User: How does this nanobody sit on its target, a DUF6908 domain-containing protein?

Target: MSAKTIYKTLAPFFDAVDGTEEKALKFTAPGYMDLCIEALGYNDHEGRPVYSVAHYGEQNGDLMRDPDVTMGVDRETGTVEPLTYQNDYIGHYWEVYTDFVDGKPTKYYPAMKKDLAAMVTAWAKNIKAQGFNPAVHA

Starting nanobody: DVQLVESGGGLVQPGGSLRLSCVASGFTLSDYYMGWVRQAPGKGLEWVSEIYLAGSTVYADSVKGRFAISRDNAKNTLYLQMNRLKPEDTAVYYCARGEFGQGALGYAGQGTQVTVSS

Modelled complex:
Amino acid sequence: MSAKTIYKTLAPFFDAVDGTEEKALKFTAPGYMDLCIEALGYNDHEGRPVYSVAHYGEQNGDLMRDPDVTMGVDRETGTVEPLTYQNDYIGHYWEVYTDFVDGKPTKYYPAMKKDLAAMVTAWAKNIKAQGFNPAVHA
Amino acid sequence: DVQLVESGGGLVQPGGSLRLSCVASGFTLSDYYMGWVRQAPGKGLEWVSEIYLAGSTVYADSVKGRFAISRDNAKNTLYLQMNRLKPEDTAVYYCARGEFGQGALGYAGQGTQVTVSS
């Protein structure tokens, strides 16, 4: 299940972020864009703390999300669910859950949910393979 | 080794059609999100289209309704059907394997030239 696979790889990074005053860290690996992780300070519709996980590039002096994915993290079940995707290079923004009433979504996109989970699973594997380490940050 | 080989470009009159192909080797194409980017003479890279692992497709506004991205997993091949071609579509077209943190162009092939004469 991709939600457990994502959690296994990223949870140590989330723990490192939680240990800081700013609730944000920039992780580094030689030859790769920095991995920026921030605890956003709110919970999603399932009560899960939300984190932003991002790479930033630069274009004409502007920071470019490549991407920025927000994720709900459930430490009780050991799962992560990606919630939103933003990529500034292609001008693209996805929300898996929409049309909120009383803090609960009334609509979601099953194909997008599946695609985003698959992409973040692959991203987590790359993060590990590229040498990102929760102890190595700027 | 990872390779992407584009083909199917050529010279075509405005309003014409072309189908680009991209044969992938060294990896299974359906395990990645795949896309097309293009570079017009003297210009930067412009994103054109992507297809995601579960089959969702997205398009740049400039090609929406005219271009269709698809793949054939059995042949490990990505396609771009280009209809109603305009002189503005003149560019080298690159097939790209998506990688987060690599900008608009991840792993890409050598490209195939599309020229729309006007």

Reply: All structures and binding effects here are computed rather than measured. Numbering is sequential along each chain, not by an antibody scheme.

Binder Phe100 nestles among target Pro67, Tyr85, Met119 and Trp123, and the backbone of binder residues 101–103 hydrogen-bonds to target Asp66. Binder residues 52–56 gather around Asp115 on a target helix, while binder Val58 rests against His92 on a target strand.

User: What do S56I and V58Y do together?

Reply: This mutant is a better predicted binder and becomes the parent sequence. Ile56 trades serine's hydrogen bond to target Asp115 for packing against Ala111. Tyr58 keeps the target His92 contact and reaches Trp94, packing and hydrogen-bonding there. Larger side chains probably cover this partly aromatic patch better, though neither mutation is tested alone.

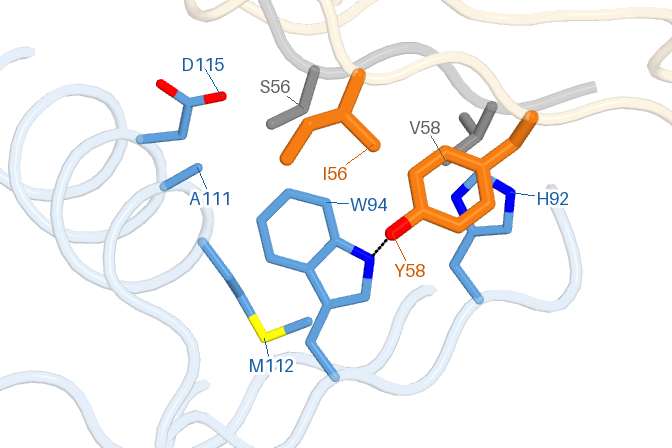
S56I and V58Y, old side chains gray and new ones orange, with target His92, Trp94, Ala111 and Asp115 in blue. The close-ups each come from a single predicted structure, whose polar contacts are dashed; the discussion ignores those that don't recur across predictions.

User: What about L53K with Y58M?

Reply: It is a far poorer predicted binder, so the parent sequence stays. In the parent, Leu53 touches target Met119, and Tyr58 engages target His92 and Trp94. The mutant cannot be placed reliably, so blaming the added charge or the missing ring is conjecture.

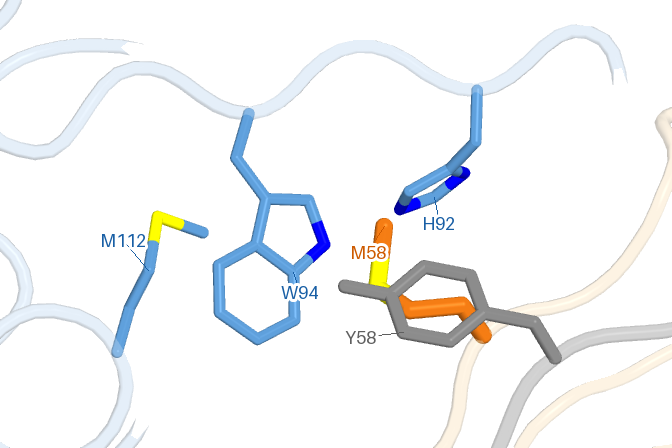
Y58M beside target His92, Trp94 and Met112.

User: And A54V?

Reply: That gives a better predicted binder and is carried forward. Valine keeps alanine's backbone hydrogen bond to target Asp115 and adds packing against Lys114 and Asp115, plausibly filling space along the helix. Binder Tyr33 also gains a hydrogen bond to target Asn87.

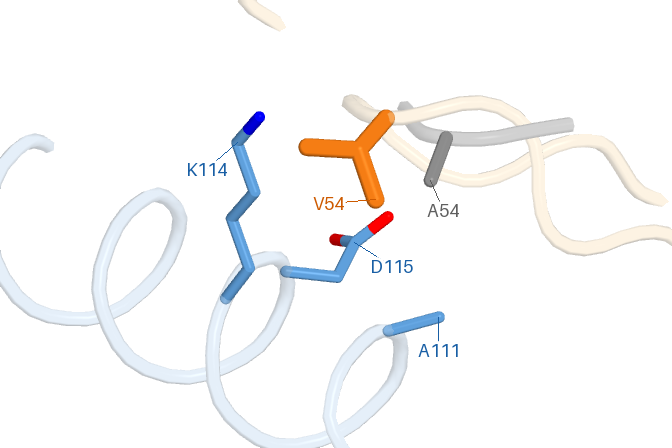
A54V beside target Ala111, Lys114 and Asp115.

User: How do I56S and Y58A fare?

Reply: They make a poorer predicted binder and are dropped. Ser56 hydrogen-bonds to target Ala111 and Asp115 instead of packing against Ala111 and Met112. Ala58 only grazes target His92 and loses Trp94. The new polar bonds apparently cannot repay the lost contacts.

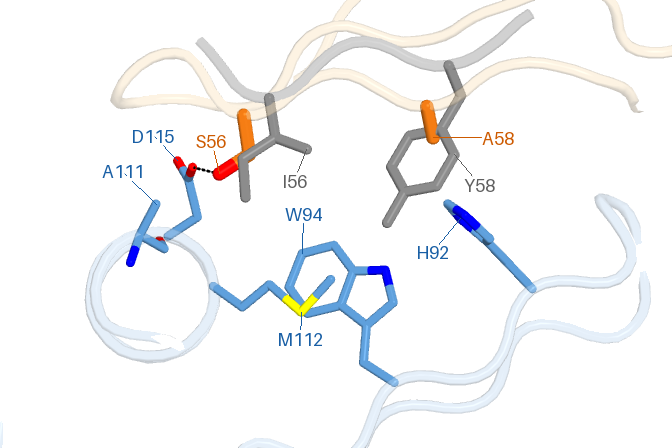
I56S and Y58A near target His92, Trp94, Ala111 and Asp115.

User: What happens with L53H and Y58S?

Reply: The mutant is a much poorer predicted binder and is set aside. It replaces the leucine lying against target Ala118 and Met119 and the ring meeting target His92 and Trp94. Losing nonpolar surface may be responsible, but there is no dependable bound structure to check.

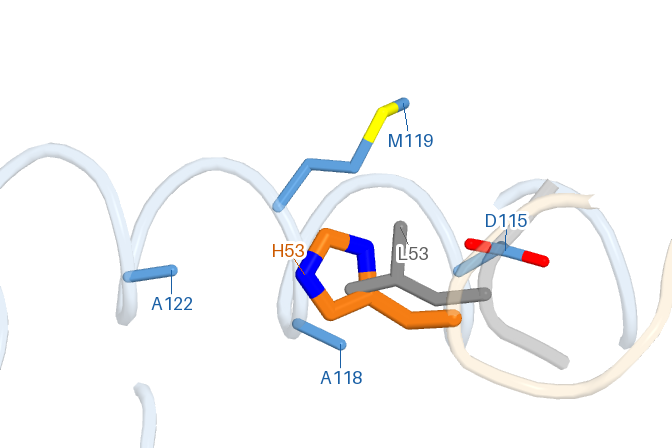
L53H near target Asp115, Ala118, Met119 and Ala122.

User: And I56S with Y58V?

Reply: Restoring these starting residues yields a poorer predicted binder, so the parent sequence stands. Ser56 bonds to target Asp115 but gives up packing against Ala111 and Met112. Val58 reaches target His92 but not Trp94, and binder Glu50 loses its hold on target His92.

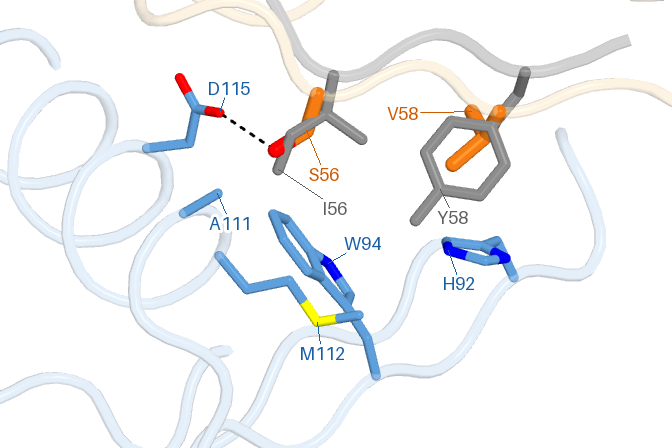
I56S and Y58V near target His92, Trp94, Met112 and Asp115.

User: What about Y33T plus Y58F?

Reply: This is a far poorer predicted binder and is not kept. The parent's Tyr33 hydrogen-bonds to target Asn87 and touches Met119, which threonine may be too short to do, while Phe58 lacks tyrosine's hydrogen-bonding hydroxyl. The mutant's placement is uncertain, and either mutation could be responsible.

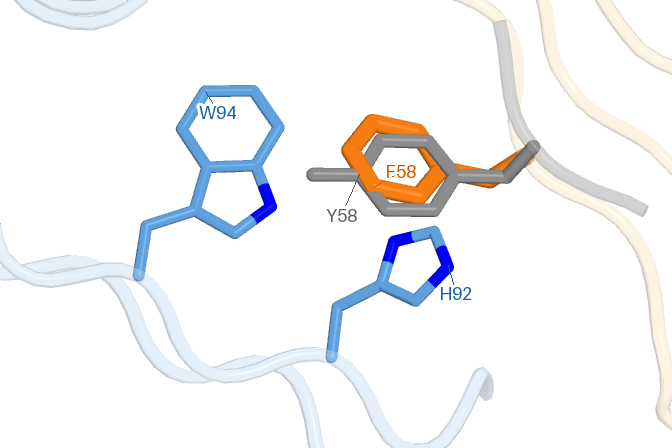
Y58F beside target His92 and Trp94.

User: What do L53F and A104G do?

Reply: They produce a better predicted binder, the new parent sequence. Phe53 retains leucine's contacts with target Asp115, Ala118 and Met119 and extends to Ala122. Gly104 only brushes target Tyr89, where alanine packs. Binder Asp31 gains a salt bridge to target Lys125, although some contacts with target Ile90 and His92 disappear. The broad ring plausibly suits this nonpolar helix face, but the credit belongs to the pair.

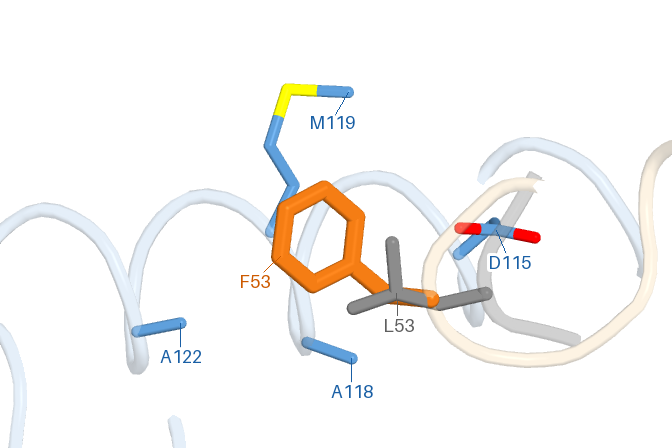
L53F beside target Asp115, Ala118, Met119 and Ala122.

User: How about Y32L with G55R?

Reply: The result is a far poorer predicted binder, and both are discarded. Leu32 loses tyrosine's faint touch on target Asn126. Arg55 keeps glycine's backbone bond to target Asp115 and adds contact with Ala111, while binder Phe100 stops packing against target Asp66. These small shifts don't explain so large a drop.

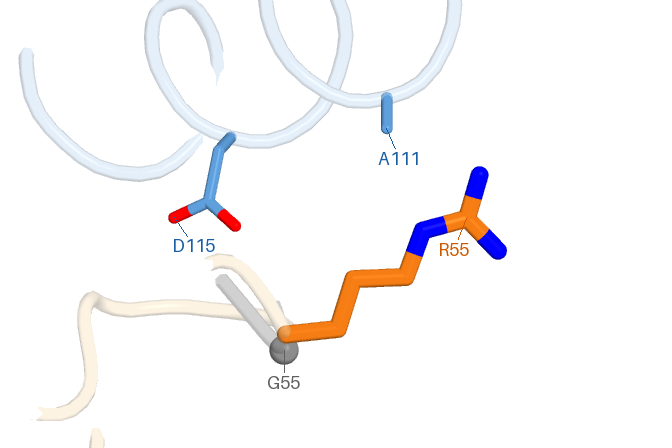
G55R beside target Ala111 and Asp115.

User: And E50R with Y52E?

Reply: That mutant is also a much poorer predicted binder, leaving the parent sequence unchanged. The parent's Glu50 hydrogen-bonds to target His92, and its Tyr52 sits among target Tyr85, His92, Trp94 and Met119. Reversing one charge and putting another into that aromatic cluster may be costly, though no trustworthy complex emerges.

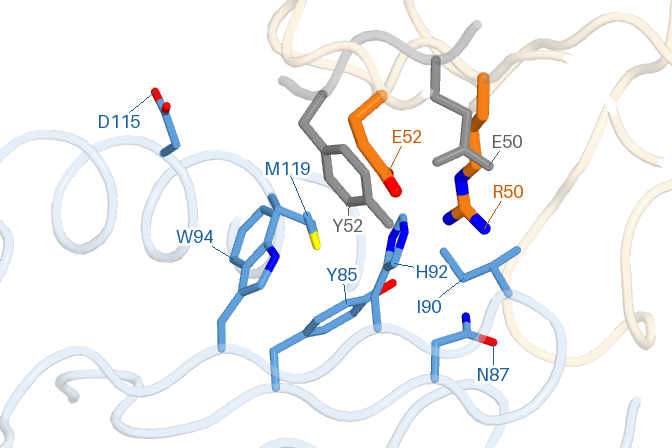
E50R and Y52E near target Tyr85, His92, Trp94 and Met119.

User: What does V54K do?

Reply: It is about as good a predicted binder as the parent sequence, which keeps valine. Lysine preserves the contacts with target Lys114 and Asp115 and adds Ala118. Its hydrocarbon stem probably substitutes for valine, supplying bulk that alanine lacks.

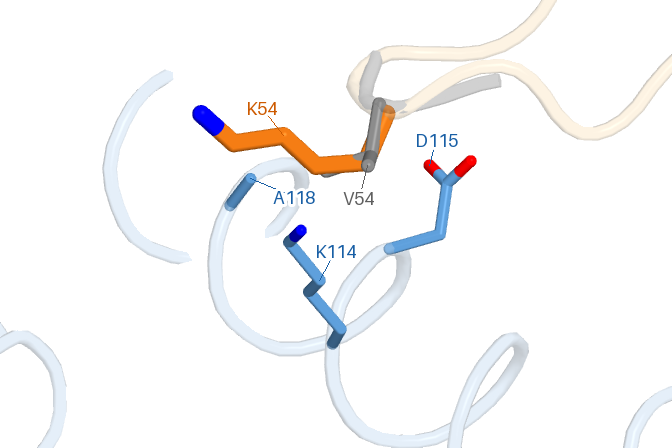
V54K beside target Lys114, Asp115 and Ala118.

User: And D31T?

Reply: Threonine makes a poorer predicted binder and is not adopted. The salt bridge to target Lys125 gives way to glancing contacts with Ala122 and Asn126, suggesting that the negative charge is useful here.

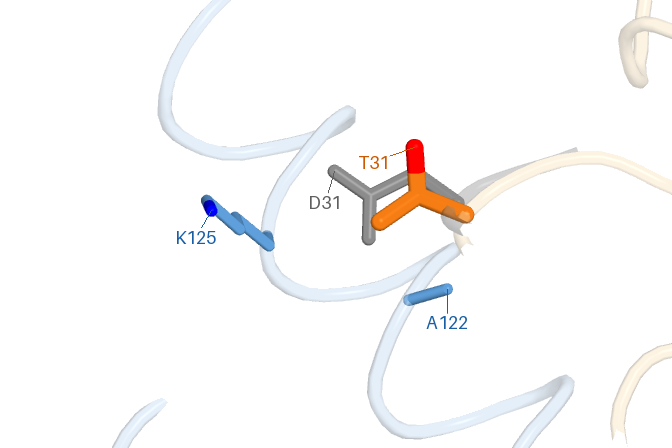
D31T beside target Ala122 and Lys125.

User: What do I56S and Y58V do in the current parent sequence?

Reply: Here they give a far poorer predicted binder and are dropped again. Ser56 adds a hydrogen bond to target Asp115 but loses isoleucine's packing against Trp94, Met112 and Asp115. Val58 loses the bond to target Trp94. Binder Asp31 and Tyr52 also part from target Lys125 and Tyr85, respectively, which may deepen the loss.

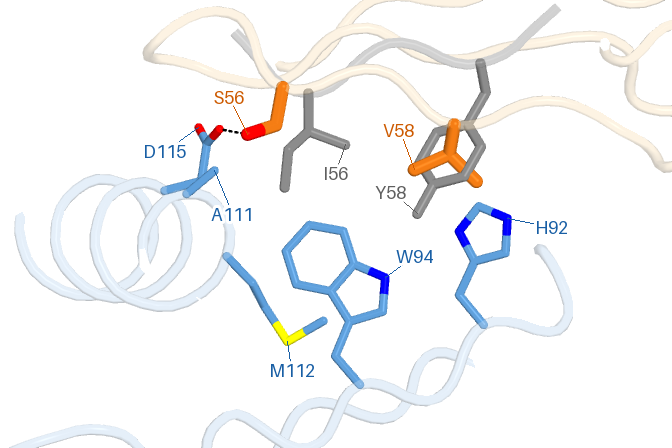
I56S and Y58V beside target His92, Trp94, Met112 and Asp115.

User: What about V54K together with I56L?

Reply: The pair is a poorer predicted binder, so neither is kept. Lys54 again adds target Ala118, while Leu56 holds target Trp94 and Asp115 but loses Met112. Binder Asp31's salt bridge also goes. Since V54K alone is neutral, leucine is the likelier cause, perhaps because its branching fits less well.

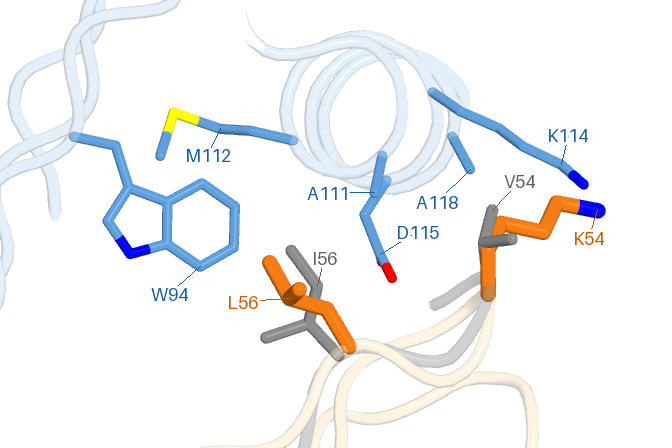
V54K and I56L near target Trp94, Met112, Lys114 and Asp115.

User: And Y32V?

Reply: It is a far poorer predicted binder, so tyrosine stays. Only a faint contact with target Asn126 is lost directly, though binder Gly55, Ile56 and Phe100 each lose an interaction too. Both mutants replacing Tyr32 fare badly, so its ring may support the binder's own loops.

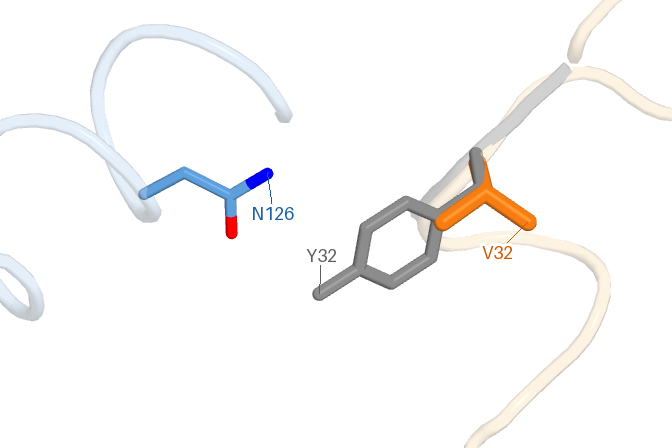
Y32V near target Asn126.

User: Which design is best overall?

Reply: The one carrying L53F, A54V, S56I, V58Y and A104G is a far better predicted binder than the start, with a confidently modelled interface.

Final nanobody: DVQLVESGGGLVQPGGSLRLSCVASGFTLSDYYMGWVRQAPGKGLEWVSEIYFVGITYYADSVKGRFAISRDNAKNTLYLQMNRLKPEDTAVYYCARGEFGQGGLGYAGQGTQVTVSS

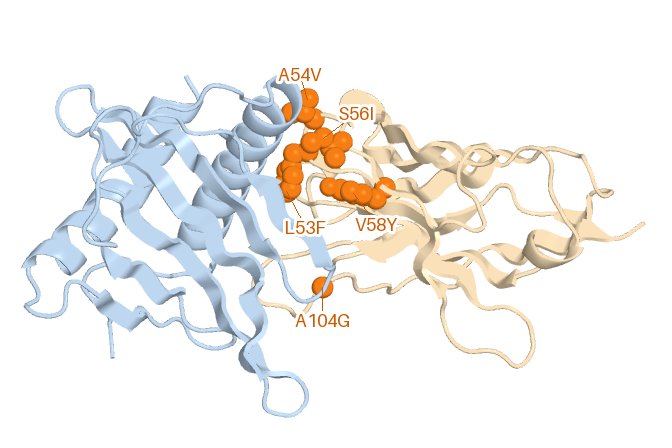
The final complex, target pale blue and binder pale orange, with side chains that differ from the start as orange spheres.

User: What does this target want from a binder?

Reply: The predictions favor nonpolar packing along the target helix: phenylalanine at binder position 53 (tested only alongside Gly104), valine or lysine at 54, and isoleucine at 56. They favor binder Tyr52 and Tyr58 against target His92 and Trp94, and binder Asp31 opposite target Lys125. Binder Phe100 and the backbone bonds to target Asp66 and Asp115 form the rest of the modelled core.

They disfavor trading packing at binder positions 56 and 58 for small or polar side chains, and replacing Tyr32 despite its scant target contact. Mutants with polar residues at 53, threonine at 33 or altered charges at 50 and 52 also fare badly, though that evidence comes only from paired mutations.